Researcher: The target is an antibiotic biosynthesis monooxygenase from Eubacteriales: MKAITFGILESKDGSEEALIKLIHEHMDAVKQQPGLKEGYVARAKGSPNKFLVASVWENEEAQQAAMVKLSGEPGAARNFLEMMQVLKGQPDFGNYLVESISKTPSE

The starting nanobody, numbered sequentially, is: EVQLVESGGGLVQPGGSLRLSCAASGFTISYSLLAWFRQAPGKEREFVAESNIKNRTDYGASVVGRFTMSRDDSKNTVYLQMNSLRAEDTAVYYCAAVTINPNGGFTAYWGQGTLVTVSS

Modelled complex:
Amino acid sequence: MKAITFGILESKDGSEEALIKLIHEHMDAVKQQPGLKEGYVARAKGSPNKFLVASVWENEEAQQAAMVKLSGEPGAARNFLEMMQVLKGQPDFGNYLVESISKTPSE
Amino acid sequence: EVQLVESGGGLVQPGGSLRLSCAASGFTISYSLLAWFRQAPGKEREFVAESNIKNRTDYGASVVGRFTMSRDDSKNTVYLQMNSLRAEDTAVYYCAAVTINPNGGFTAYWGQGTLVTVSS
């Protein structure tokens, strides 16, 4: 069953570029992890400080293994703490188990 | 209640040494990401050292070779040994921890800071 890591990150005023840089650095590490299917980084329409970050994993085991491995990597604590310093507040992040998938019908 | 309390700061001459301690309560440091940061007046908070969940340490370029981070899980305490101190090391030093939940959430905790002044 596929799994999703999803979060909303909002920067302090004037820290938008610092935040997007830190998000991309994090996703560079995430994209190296086994079982990642897709990753998304999107800026909210009408809110230049607000970003959506999502990762789609092959299964929950791959998602959990990636979390453990990344937490053991050099720079893990620094990256999270530097990110927290540019955020307005606590980020809204979570892991989700996919209940269903809807796809466009085949042509 | 989660707390991180730094101690051991003070006034020291250039070339001297200090050892900072950070006592944690309300959580267990064994499975936390741990770090030291510092902030000099008028500057942004700067990374100093980290210790990950596999007990690997890493250091900022300005302190590598002079500072050593360690932890004592049995005392729930983090340490920063600072040797060969220089004037540019003058700052408030902060202990920090990150807990990462299985649900994907994470929480950062910061201590109040301890002042280190390196002066002739």

Modeller: All structures and binding changes here come from a model's predictions for each variant, not from measurements.

Researcher: What do the nanobody mutations L34I, N103Q and T107Y do?

Modeller: They are predicted to be strongly deleterious. In CDR3, N103 has a backbone hydrogen bond to target N95 that Q103 lacks, and binder F106 loses its bond to target Q90. Positions 34 and 107 only graze the target, and no single mutation can be blamed.

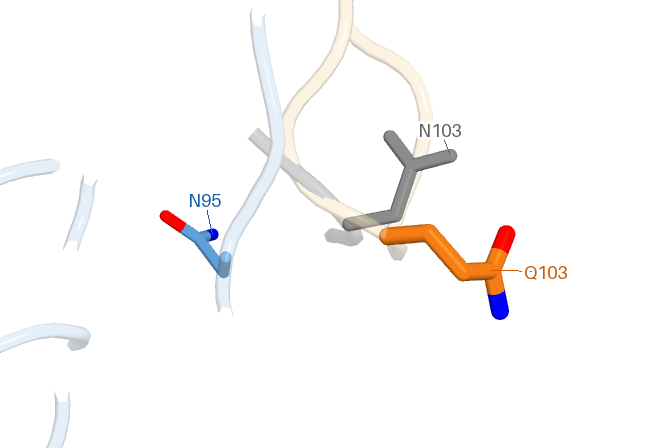
N103Q beside target N95, with the old side chain gray, the new one orange and target residues blue. These views use one predicted model apiece and draw its polar contacts as dashes; only those that persist from model to model count as bonds in the text.

Researcher: And L33S alone, in CDR1?

Modeller: It is expected to hurt. Leucine rests against target S71, A76, A77 and F80, whereas the small, polar serine merely brushes S71 and A77. Lost nonpolar packing is a likely cause.

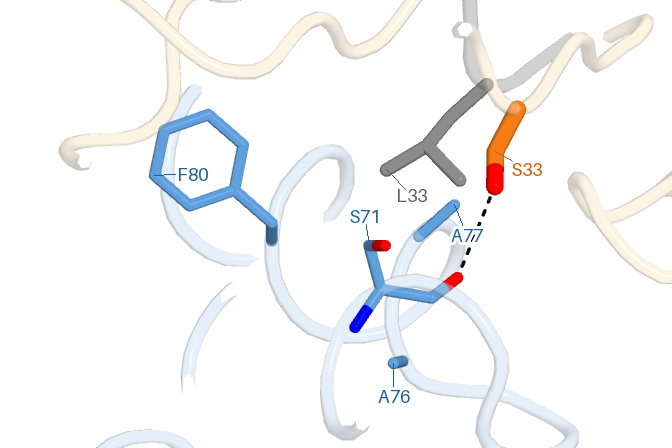
L33S with target S71, A76, A77 and F80.

Researcher: What about L33F with A97F, G104V and F106H in CDR3?

Modeller: The calculation strongly disfavors them and finds no reliable binding arrangement. Added bulk may crowd the loops, and histidine may poorly replace F106 against target F80, M84, P91 and F93, but that is conjecture.

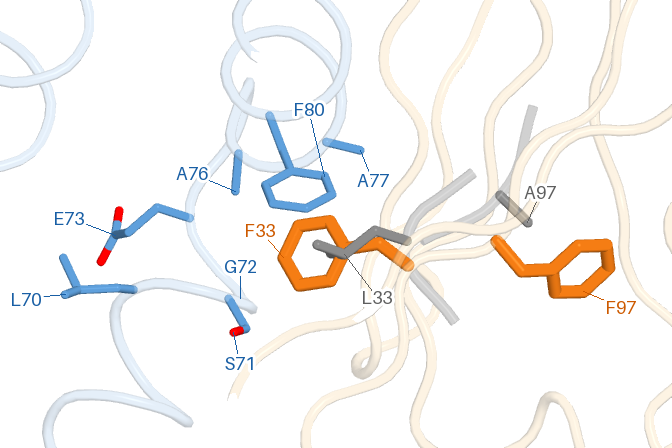
L33F and A97F near target S71, A77 and F80.

Researcher: Suppose L33F comes with V98I and F106P instead?

Modeller: That is predicted to destabilize the complex. I98 adds target A77, but F33 gives up A76 and F80, and P106 gives up M84 and P91. The binder's CDR2 also loses contacts with target S71 and G72, so the cost may be spread out.

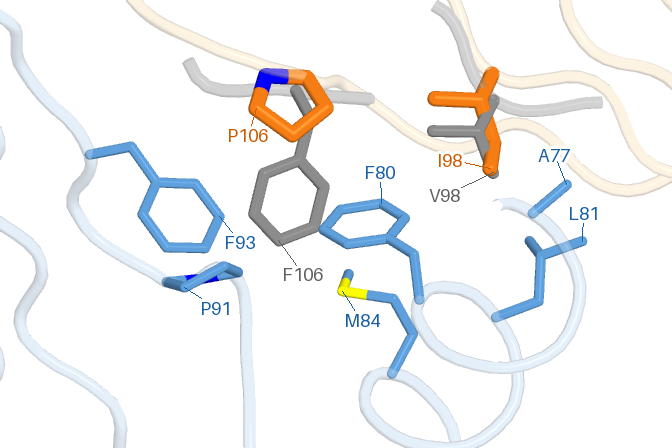
F106P and V98I with target F80, L81, M84 and F93.

Researcher: How do S32A, K54L, D58I and F106W fare?

Modeller: They are predicted to be beneficial, and this mutant becomes the best design so far. The larger ring of W106 takes a different site, against target L70, S71 and F80. In CDR2, I58 packs against target P74, which aspartate hardly reached, and L54 keeps lysine's contact with G72. A32 makes no lasting contact. Better nonpolar coverage may explain the gain, though no mutation is isolated.

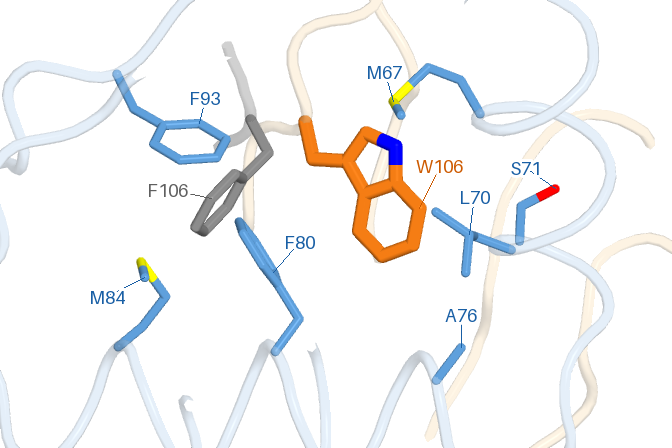
F106W with target L70, S71, F80, M84 and F93.

Researcher: What does adding G104N do?

Modeller: It is predicted to be neutral and is not kept. Like glycine, asparagine only skims target N95, so it apparently finds no useful partner.

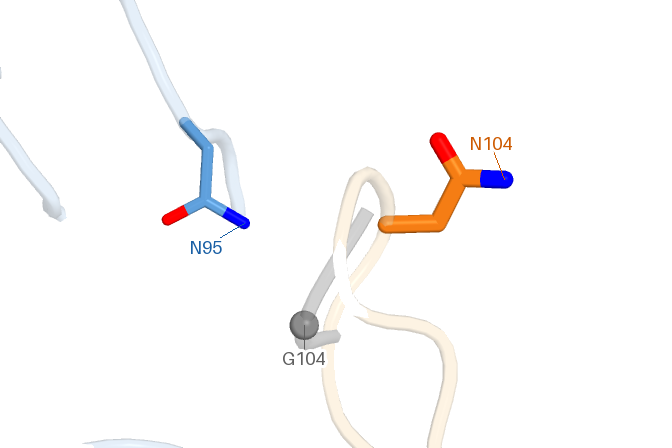
G104N near target N95, with the old binder laid onto the new pose.

Researcher: What about A35V, E50M and A96W?

Modeller: These are expected to hurt badly, and no dependable pose emerges. In CDR2, E50 hydrogen-bonds to the target backbone from G75 to R78, which methionine's side chain cannot reproduce. Tryptophan may also be too large where binder A96 meets target L81.

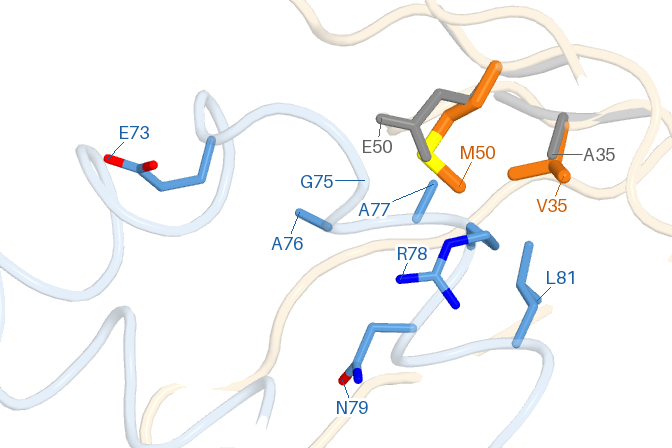
E50M and A35V near target G75 to R78 and L81, with the mutant laid onto the earlier pose.

Researcher: And V98T by itself?

Modeller: The calculation disfavors it. Threonine has roughly valine's shape and still touches target F80 and L81, but it brings a hydroxyl to that greasy surface. The likely cost is burying a polar group without a partner.

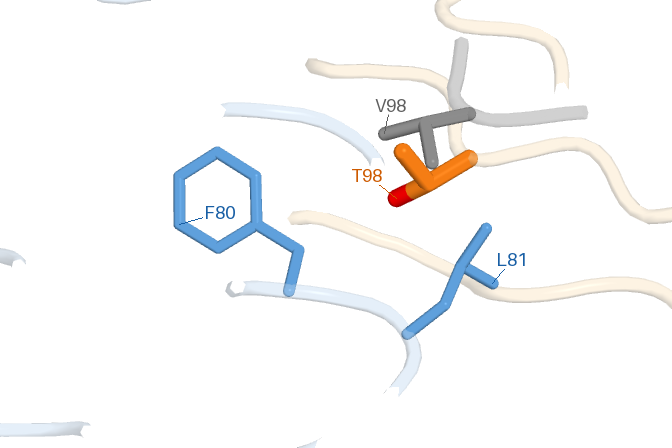
V98T with target F80 and L81.

Researcher: What happens with N52P, I53S and L54V, all in CDR2?

Modeller: They are predicted to destabilize the complex greatly. Proline cannot donate the hydrogen bond N52 makes to the backbone of target G72. S53 scarcely reaches target S71, where isoleucine packed, and V54 falls away from G72. Together they seem to loosen the loop's hold on the end of this target helix.

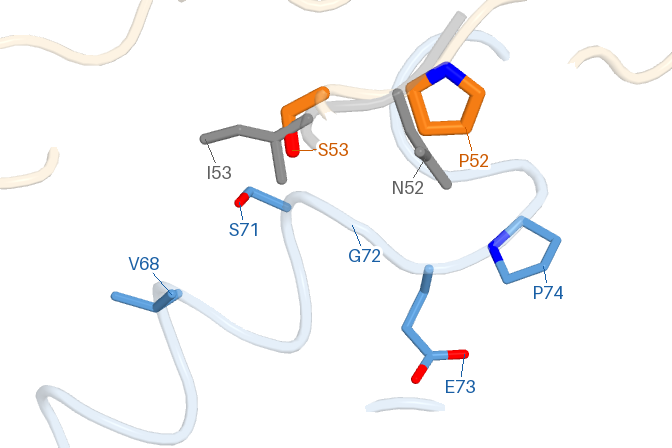
N52P and I53S with target S71, G72 and P74.

Researcher: How about L33S, N52A, G104S and T107Q?

Modeller: The predicted effect is neutral, so none is retained. A52 loses the bond to target G72, but S33 now hydrogen-bonds to the backbone of target S71, and framework R45 bonds to target Q85. S104 and Q107 remain marginal. Gains may offset losses, and serine's effect at 33 seems to depend on its surroundings.

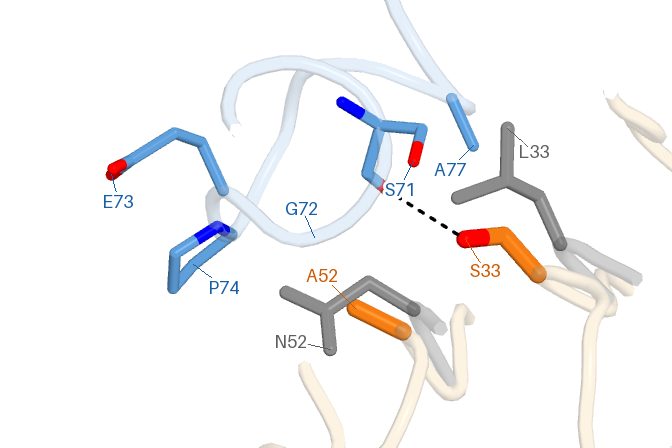
N52A and L33S with target S71, G72 and A77.

Researcher: And E50Y, R56T and N103H?

Modeller: This mutant is strongly disfavored, with no trustworthy pose. Binder R56 had no stable contact to lose, while N103 bonded to target N95 through its backbone. I suspect E50, since a bulky ring is a poor substitute for a carboxylate accepting backbone hydrogen bonds, but it never changes alone.

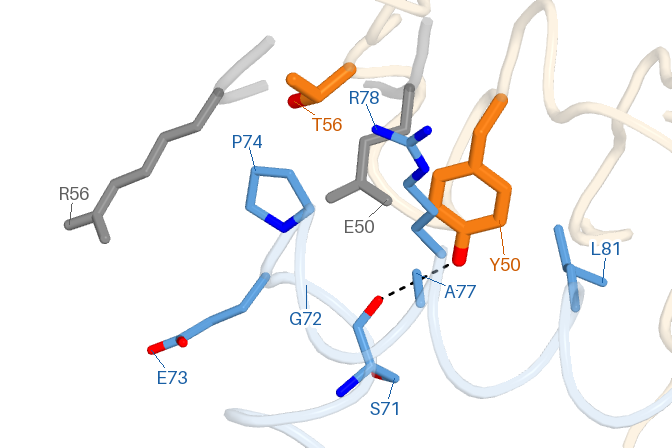
E50Y and R56T near target P74, A77 and R78.

Researcher: What do G104N, G105L and T107E do together?

Modeller: They are expected to help, and all three join the best design so far. L105 lies against the target strand at F93, G94 and N95, which glycine barely reached. N104 now packs against target Q64 and bonds through its backbone to Q63, while W106 gains a hydrogen bond to target S71. E107 stays peripheral. Since G104N alone was neutral, its new neighbors probably reposition the loop.

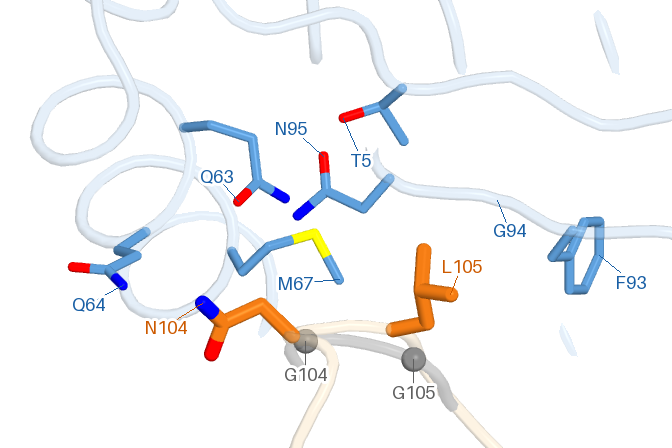
G104N and G105L with target Q63, Q64, F93, G94 and N95.

Researcher: What if L105V follows?

Modeller: It is predicted to be neutral, so leucine stays. The shorter valine still packs against target F93 but no longer against G94 or N95, suggesting that a modest nonpolar side chain suffices.

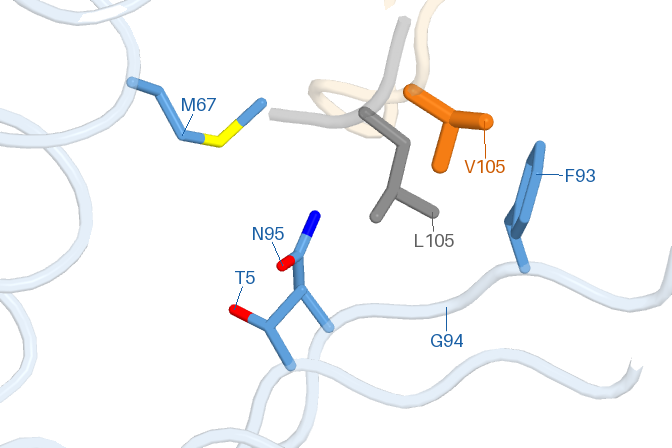
L105V with target F93, G94 and N95.

Researcher: How do L33S, N52E, I100E and N103L fare?

Modeller: They are predicted to be highly deleterious. S33 loses leucine's packing against target S71 and A77. E52 bonds to target G75 instead of G72, while binder E50 loses G75, so the two nearby acids may compete. E100 makes no lasting contact, and L103 lacks the backbone bond to target N95.

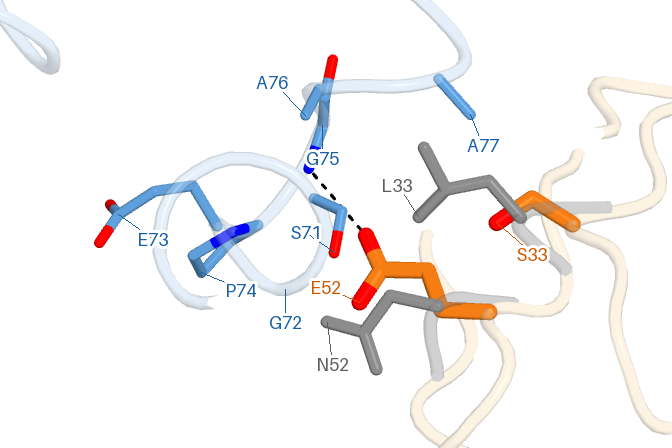
N52E and L33S with target S71, G72, G75 and A77.

Researcher: And L33P alone?

Modeller: It is predicted to stabilize the complex and is carried into the best design so far. Proline touches target S71 and A77 just as leucine does, but its neighbors adjust. Binder I53 gains a backbone-to-backbone bond with S71, and binder R56 and V98 pack against P74 and A77, respectively, although some other packing is lost. The compact, rigid ring may let the loops settle better.

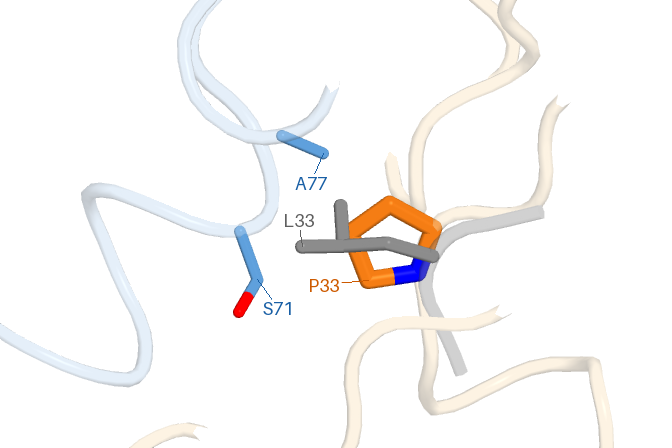
L33P with target S71 and A77.

Researcher: What about N52S, I58L and L105E?

Modeller: These are expected to hurt. L58 packs against target P74, but S52 loses the bond to target G72, and E105 hardly touches the strand leucine covered. Because a mutant with N52A was neutral, as was L105V, a charge beside target F93 is a plausible but unproven cause.

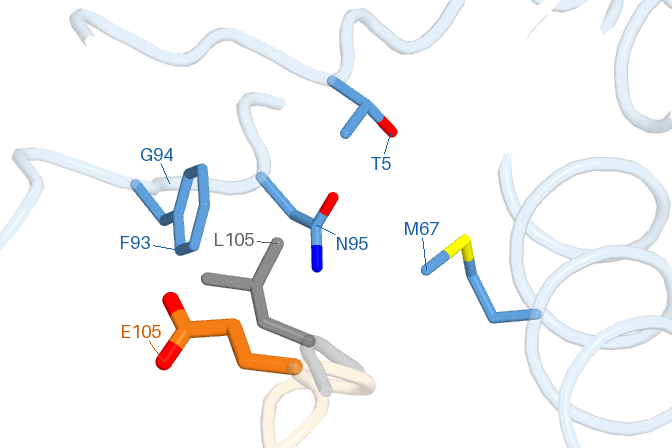
L105E with target M67, F93, G94 and N95.

Researcher: And R56N, N104P and W106R?

Modeller: The calculation heavily disfavors them. W106 nestles among target M67, L70, A76, A77 and F80, hydrogen-bonding to S71 and the M67 backbone. Arginine keeps only F80, and its charge probably suits this nonpolar pocket poorly. P104 also loses target Q63 and Q64, and N56 only grazes P74.

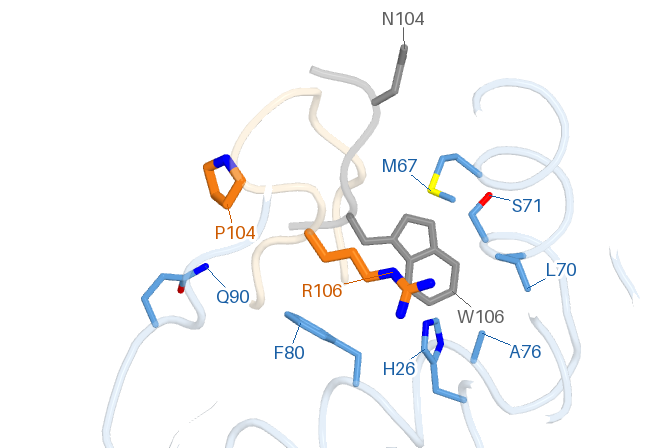
W106R and N104P near target M67, L70, S71 and F80.

Researcher: What does L54Y do?

Modeller: It is predicted to be neutral, and leucine remains. Tyrosine touches target G72 just as leucine and lysine did, so the ring seems to add little.

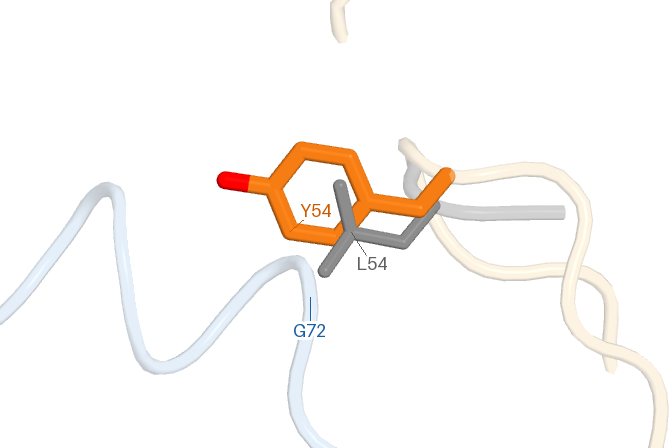
L54Y with target G72.

Researcher: Which design is best overall?

Modeller: The one carrying S32A, L33P, K54L, D58I, G104N, G105L, F106W and T107E. It is predicted to bind far better than the start, with a confidently modelled interface: EVQLVESGGGLVQPGGSLRLSCAASGFTISYAPLAWFRQAPGKEREFVAESNILNRTIYGASVVGRFTMSRDDSKNTVYLQMNSLRAEDTAVYYCAAVTINPNNLWEAYWGQGTLVTVSS

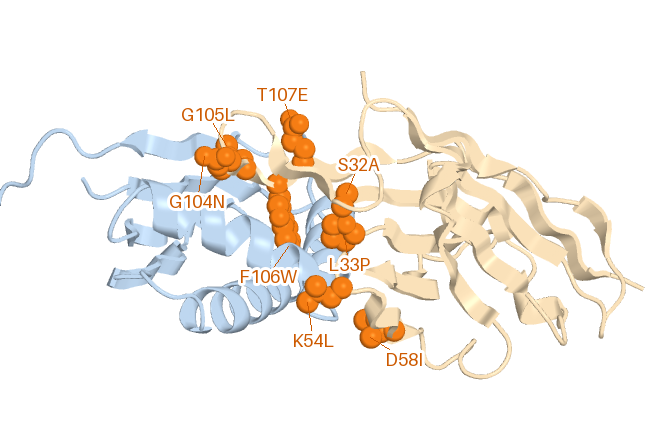
The final complex, with the target pale blue, the binder pale orange and side chains that differ from the start as orange spheres.

Researcher: What does this target want from a binder?

Modeller: The predictions favor nonpolar cover for its helices: tryptophan at binder 106 between target M67, L70 and F80, valine at 98 against F80 and L81, and compact proline at 33 against S71 and A77. Leucine or valine at 105 extends that cover to target F93. Framework F37, R45, F47 and W110, never varied, line the target from R78 to Q85.

Exposed target backbone appears to want hydrogen-bond partners, chiefly binder E50 for G75 and R78, supported by I53 at S71 and the more dispensable N52 at G72. Position 54 is tolerant. The calculation argues against a polar group at 98 and, less certainly because those mutations came in groups, against replacing E50, putting charge at 105 or 106, or adding bulk at 96 and 97.